A glutamate that pairs with two positive side chains of the starting binder is the most distinctive residue of this site on large ribosomal subunit protein uL22 from Poribacteria bacterium. All structures and effects described here are predictions, and none rests on a binding measurement.

Target sequence: MSARAVAKNAPLSAQKVRLVADLVRNKTVNEAVDLLHYNGNRASHIVGRLLKSAVANAEELDATEAWHEGADLDPDALFVKKIFVDEGVTMKRIRPRARGMAFRVLRRRCHITLEVDDR

Starting minibinder sequence: QEFYFEYDDDGNLQLTVDFRLKDGSRAELTLERDGDTYQIVIEYDDGLIIETNIPADMPEPQIRRLIRKLIDD

Predicted starting complex, target first:
């Protein structure tokens, strides 16, 4: 049993988040935390929140002996087993302007799934 | 930040708590039973929603610790 968290309506394009997802995929949690901290952009902050949720879930599953049927969770082996990004609804907004060409402001959204596991 | 569990008519835990992040922004955490799990949902000021599920048979002290970890920055 892995621990999973889902971010919905992330206010970024899927392309921007996939760059960060690729950076942390298959990294240990310790490495991922360092990479996200160093990178420091908006996508890294969002993925960092998601990672925190997944790790907290794994830690409490371990405390209840539900983690892999009671096996001890190894925090140094815990790693980002899955991270993937789905396109969300793109919201279109016509800016209120007096005249001229219609100007579209695209508000891209995405959904992010992250799973951590120690095996 | 302080919070207190409520219980629904079937004895399941419920929670709604508003909390503040280090950067001064706000978020709202809800805990509600969803079938064989509790669903935890965090909604941030910018509309980001983070969802996770835990087994409904997780003891309350572990659920409290989990929520404490999630709301602490």
């Amino acid at each position: 049993m892995s621990a999973r968290a889902v971010a919905k309506n992330a206010p970024l394009s899927a392309q921007k988040v996939r760059l960060v997802a690729d950076l942390v995929r298959n990294k240990t949690v310790n490495e991922a935390v360092d990479l996200l901290h160093y990178n420091g952009n908006r996508a890294s902050h969002i993925v960092g929140r998601l990672l925190k949720s997944a790790v907290a879930n794994a830690e409490e599953l371990d405390a209840t002996e539900a983690w892999h049927e009671g096996a001890d969770l190894d925090p140094d082996a815990l790693f980002v087993k899955k991270i993937f990004v789905d396109e969300g609804v793109t919201m279109k907004r016509i800016r209120p302007r007096a005249r001229g060409m219609a100007f579209r402001v695209l508000r891209r959204r995405c959904h992010i799934t992250l799973e951590v596991d120690d095996r | 930040q302080e919070f207190y569990f409520e219980y629904d008519d079937d004895g399941n835990l419920q929670l709604t708590v508003d909390f503040r992040l280090k950067d001064g922004s706000r978020a709202e955490l809800t805990l509600e039973r969803d079938g064989d799990t509790y669903q935890i949902v965090i909604e941030y000021d910018d509309g980001l929603i983070i969802e996770t599920n835990i087994p409904a048979d997780m003891p309350e002290p572990q659920i409290r610790r989990l929520i404490r970890k999630l709301i602490d920055d």

The glutamate, target E60, lies in a helix next to an exposed strand. The binder's fifth strand pairs with that strand at target V6 and K8, while the binder's helix lies against the target from K52 to T64. Each step applies swaps to the parent, the best design so far, and is compared with it.

Step 1 swaps P to N at position 59 and K to Y at position 69, and the design ranks lower. In the binder helix, K69 forms salt bridges with target E59 and E60, whereas the neutral Y69 rests on target K52 and A56 without them. In the loop, N59 gives up the proline's contact with target T64. The lost charge pairing is a plausible cause, and the parent stays.

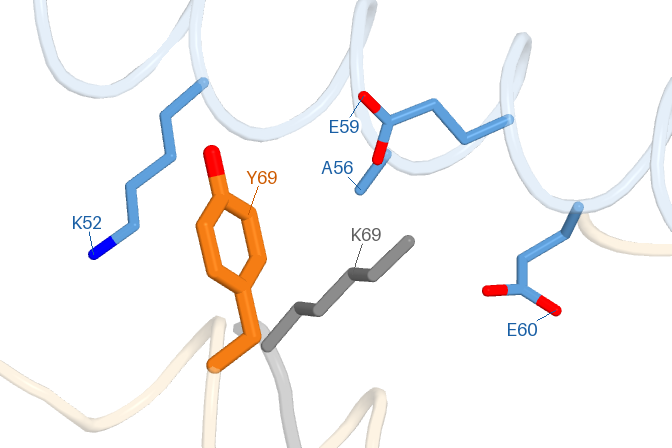
K to Y at position 69 near target K52, A56, E59 and E60, with the old side chain gray, the new one orange and target residues blue. The close-ups each come from a single predicted structure, whose polar contacts are dashed; the text counts only contacts that most of the models share.

Step 2, T to Y at position 52 with I to N at position 54, is far less likely to bind, by the model. On the pairing strand, T52 hydrogen-bonds to target N57 and the R4 backbone, while I54 only grazes N57. The variant has no reliable placement. Tyrosine may be too bulky here, or asparagine may weaken the binder's own packing.

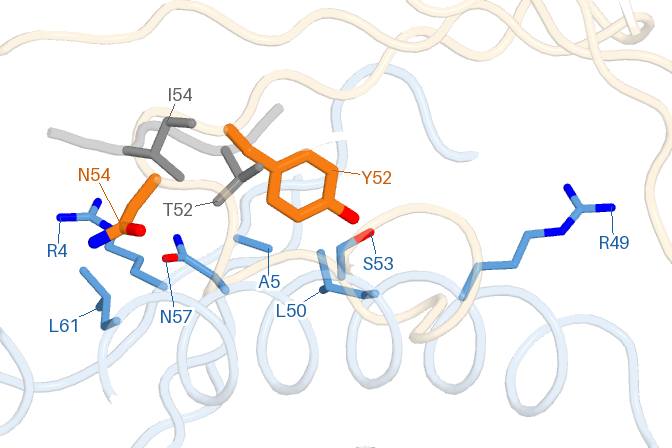
T to Y at position 52 and I to N at position 54, overlaid on the parent's pose near target R4, A5 and N57.

Step 3 swaps I to V at position 54 and D to I at position 73, and ranks higher. V54 remains at the margin of target N57. At the binder's C-terminus, the aspartate scarcely reaches target K52, but isoleucine lies against R49, K52 and S53. Covering the nonpolar stems of arginine and lysine probably helps, though neither swap is tested alone. Both carry forward.

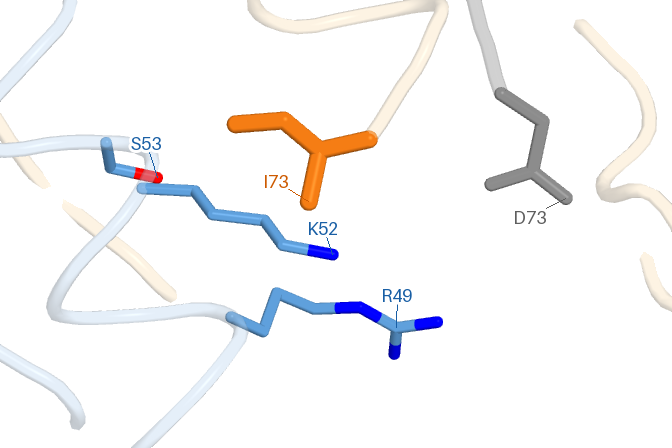
D to I at position 73 beside target R49, K52 and S53, with the old binder overlaid on the new pose.

In step 4, L to V at position 48 and T to E at position 52 lower the rank. On the pairing strand, L48 reaches target A10 and I46, while the shorter valine meets P11 instead. E52 touches target A5 and S53 but lacks the threonine's hydrogen bonds. Poorer nonpolar filling or a confined charge could be responsible.

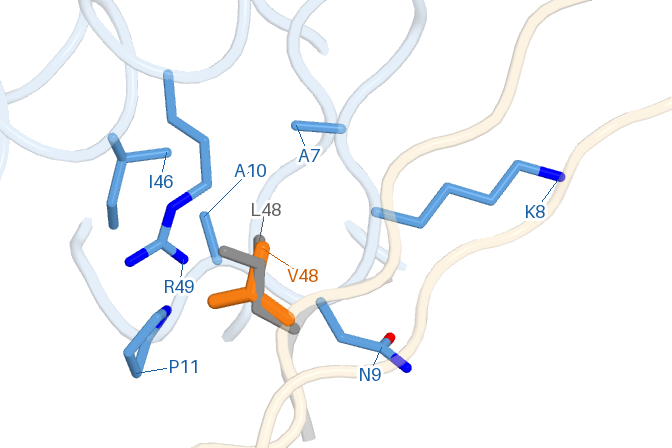
L to V at position 48 near target A10, P11 and I46.

Step 5 brings L to Y at position 48 and L to A at position 66, and ranks far lower. No dependable pose emerges. Tyrosine may crowd the leucine's space by target A10 and I46, while alanine is probably too short to cover target A56 and E60 from the binder helix.

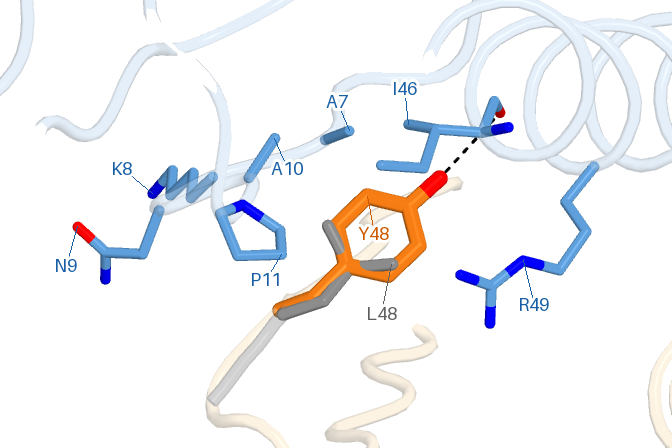
L to Y at position 48 near target A7, A10 and I46.

With L to Y at position 21 and R to K at position 65, step 6 is less likely to bind, by the model. On the second strand, Y21 contacts target R49 more fully than leucine, and binder D23 gains a salt bridge to it. In the helix, however, K65 loses the arginine's packing and salt bridge with target E60. Arginine's reach appears to matter beyond its charge.

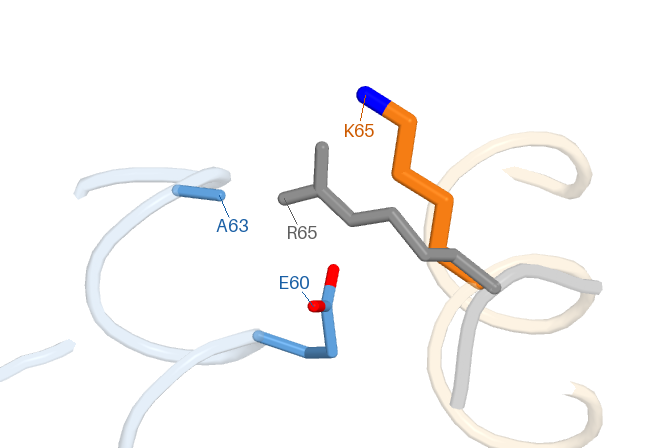
R to K at position 65 beside target E60 and A63.

Step 7 swaps D to E at position 45 and E to F at position 51, and the rank rises. Neither acid at loop position 45 holds a steady target contact. F51 keeps the backbone bond to target V6 and trades a salt bridge with K8 for packing across both V6 and K8. A ring may suit this exposed strand face, although its separate contribution is unknown. Both swaps enter the parent.

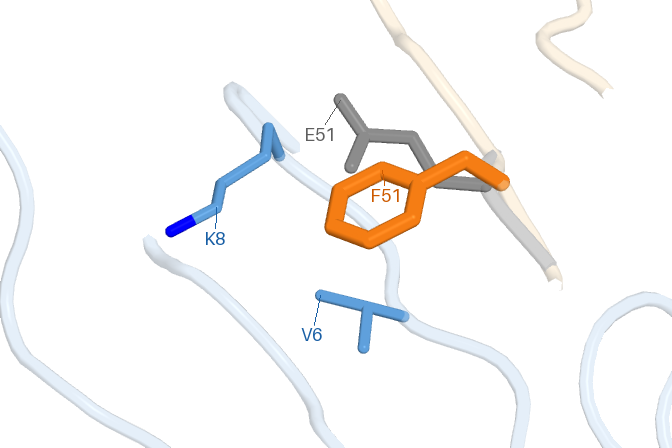
E to F at position 51 beside target V6 and K8.

Step 8, N to D at position 53 with Q to D at position 62, ranks far lower. Strand position 53 keeps its backbone bond to target N57. In the helix, D62 still touches target T64, as the glutamine does, but brings a negative charge close to E60. Repulsion is a likely cost, and a salt bridge gained between binder D46 and target R42 does not rescue the design.

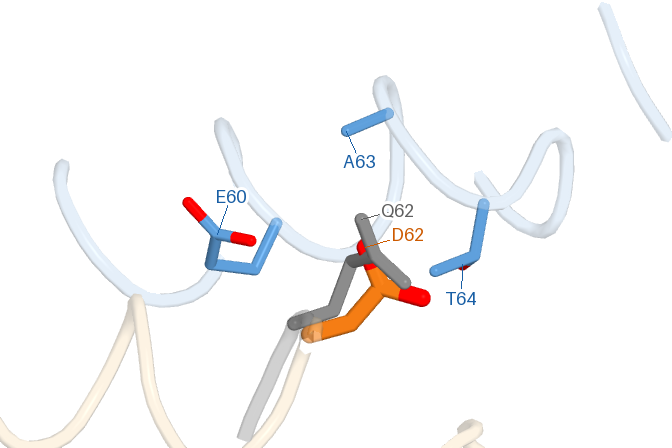
Q to D at position 62 near target E60, A63 and T64.

Step 9 combines M to N at position 58 with R to K at position 65, and is far less likely to bind, by the model. The complex cannot be placed with confidence. The parent's M58 extends from a loop over target E60, L61 and T64, which a short polar residue would cover poorly. The arginine that pairs with E60 is also gone.

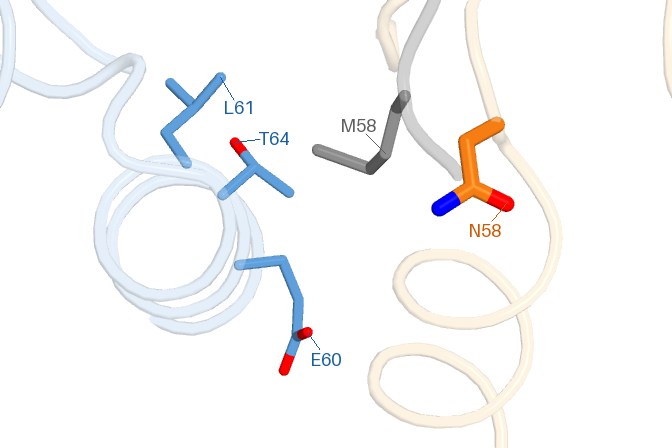
M to N at position 58, overlaid on the parent's pose near target E60, L61 and T64.

In step 10, I to L at position 49 and K to N at position 69 send the rank far down. L49 preserves the backbone pairing with target K8. N69 loses both salt bridges and the contact with target A56, only brushing K52, and binder M58 slips off target L61. The contacts point mainly to the missing lysine.

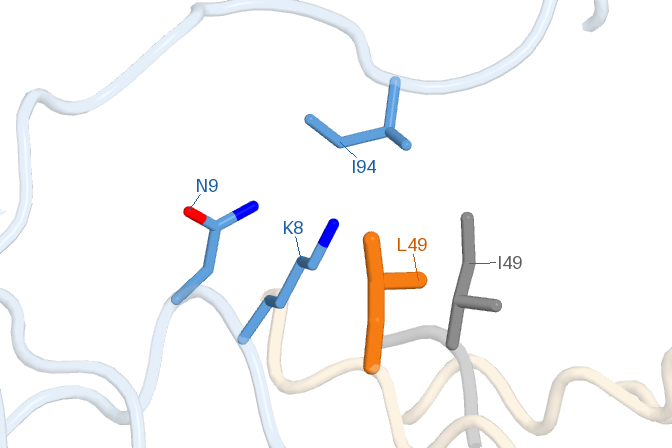
I to L at position 49 beside target K8 and N9.

Step 11 swaps Y to F at position 44 and D to I at position 46, and ranks lower. On the fourth strand, either ring lies against target R49. In the loop, isoleucine adds packing on target P11 and a backbone bond to R109, while binder I73 loses target S53. These contacts offer no clear explanation, though removing an acid near target R42 may be unfavorable.

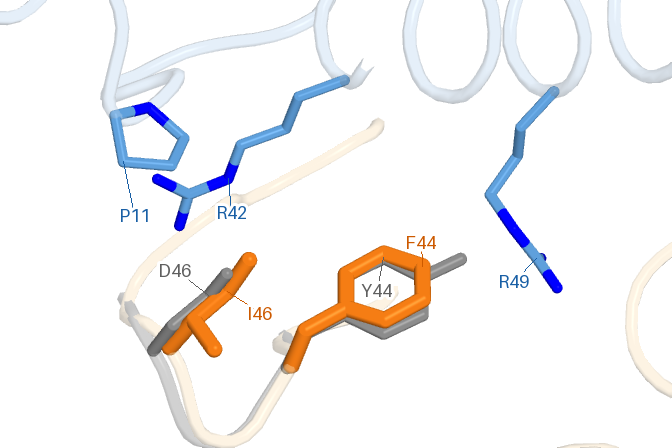
D to I at position 46 and Y to F at position 44 near target P11, R42 and R49.

Step 12, I to E at position 49 with F to E at position 51, ranks about level with the parent, which is retained. Both backbone bonds to the target strand persist, and E51 exchanges the ring's packing for a salt bridge with target K8. This face seems to accept either acids or nonpolar side chains, so phenylalanine is not essential.

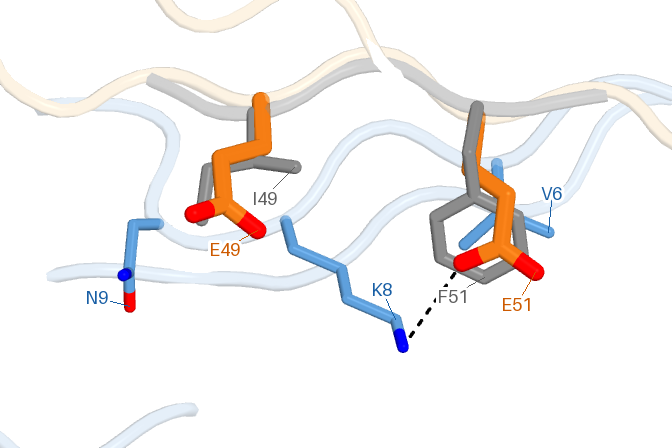
F to E at position 51 and I to E at position 49 near target V6, K8 and N9.

Step 13 swaps I to L at position 50 and F to L at position 51, and the model finds it less likely to bind. L51 retains the ring's partners. At position 50, isoleucine fits among target A7, R49 and L50, but leucine keeps only the last. The branching of the side chain appears to matter in this recess.

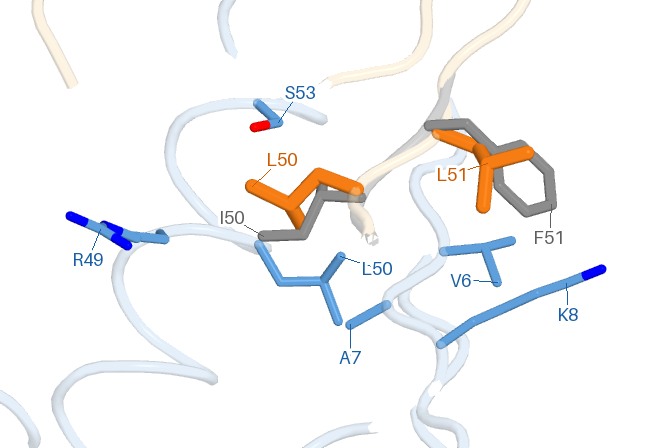
I to L at position 50 and F to L at position 51 near target V6, A7, K8, R49 and L50.

For step 14, M to Y at position 58 and L to F at position 66, the rank is far lower. The pose is too uncertain to interpret. Both original side chains lie against the target helix around E60, where rigid rings may not fit.

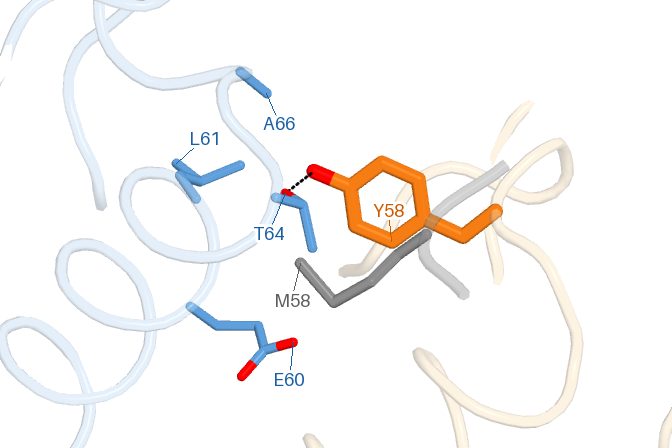
M to Y at position 58 near target E60, L61 and T64.

Step 15 swaps Q to K at position 62 and K to D at position 69, and is far less likely to bind, by the model. No trustworthy pose results. Aspartate would put a negative charge where the parent's lysine bridges target E59 and E60, and a lysine replacing the glutamine beside target T64 does not compensate.

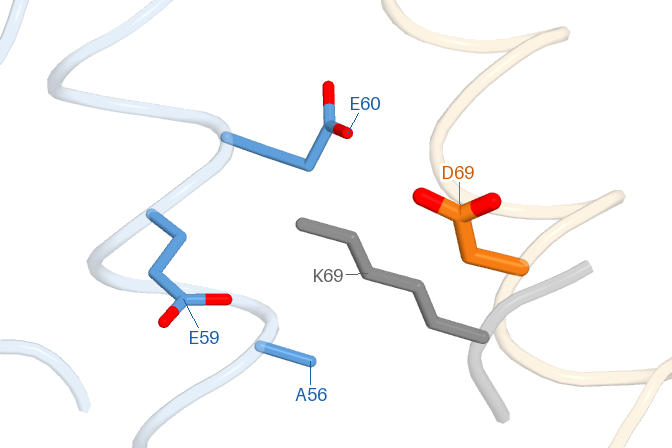
K to D at position 69 near target A56, E59 and E60.

Step 16, I to L at position 50 with L to H at position 66, ranks far lower, with no settled placement. Leucine at position 50 makes fewer contacts in step 13, and a polar ring may poorly replace the leucine over target A56 and E60.

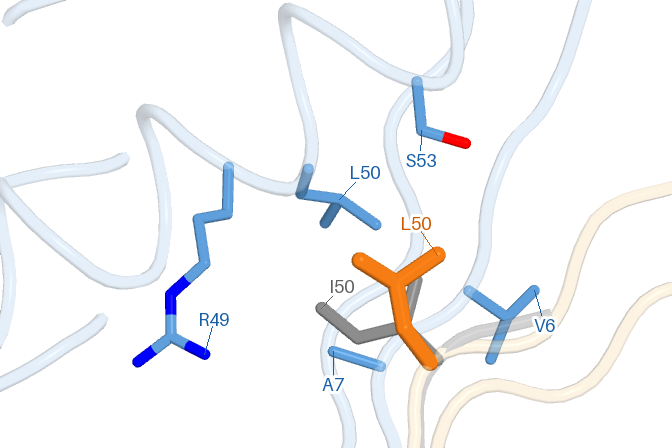
I to L at position 50 near target A7, R49 and L50.

With T to V at position 52 and Q to H at position 62, step 17 is more likely to bind, by the model. Valine gives up the threonine's hydrogen bonds and rests against target N57, suggesting that compact shape matters more here than the hydroxyl. H62 keeps target T64, adds A63 and hydrogen-bonds to E60, while binder D46 gains a salt bridge with target R42. Either swap may contribute, and both are kept.

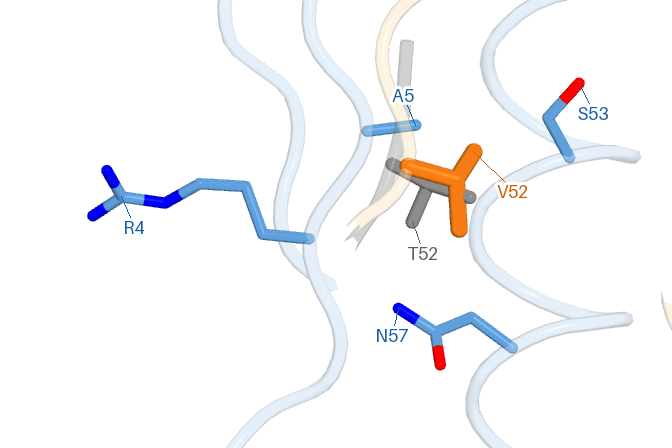
T to V at position 52 near target R4, A5, S53 and N57.

Step 18 swaps F to L at position 51 and P to V at position 59, and ranks far lower. The parent's F51 lies on target K8 and its P59 hardly meets target T64, but the variant has no reliable pose. Contacts do not explain the drop, although proline may hold the loop before the binder helix in shape.

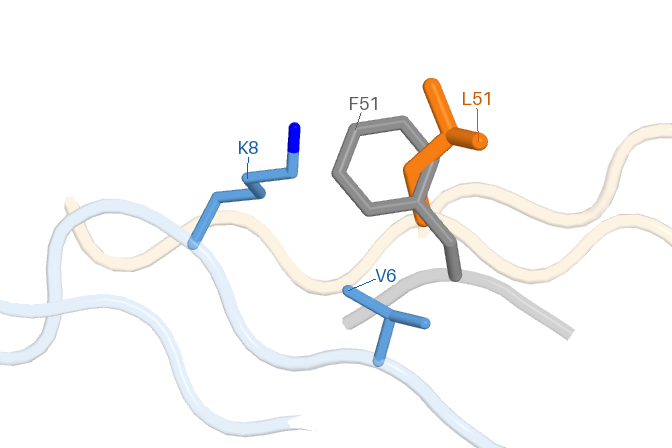
F to L at position 51, overlaid on the parent's pose near target V6 and K8.

The best design is that of step 17, which ranks far higher than the start and has a confidently predicted interface. It carries E45, F51, V52, V54, H62 and I73.

Final sequence: QEFYFEYDDDGNLQLTVDFRLKDGSRAELTLERDGDTYQIVIEYEDGLIIFVNVPADMPEPHIRRLIRKLIDI

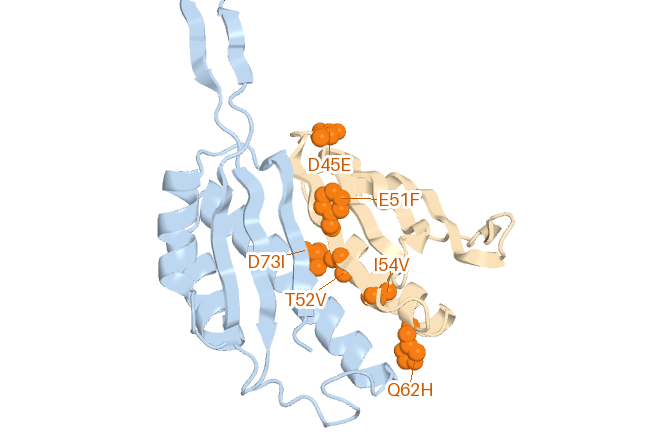
The final complex, with the target pale blue, the binder pale orange and side chains that differ from the start as orange spheres.

The predictions favor a binder strand paired with target V6 and K8, with leucine at binder position 48, isoleucine at 50 and a compact residue at 52. Positions 49 and 51 allow more variety. Against the target helix, they favor binder M58 and L66 for nonpolar cover, R65 and K69 for the glutamates, a hydrogen-bond donor such as histidine at 62, and a nonpolar residue at 73. Because the swaps come in pairs, these preferences are inferences. The predictions disfavor acids near target E59 and E60, the loss of either salt-bridging side chain there, and rings or shortened side chains at binder positions 48, 58 and 66.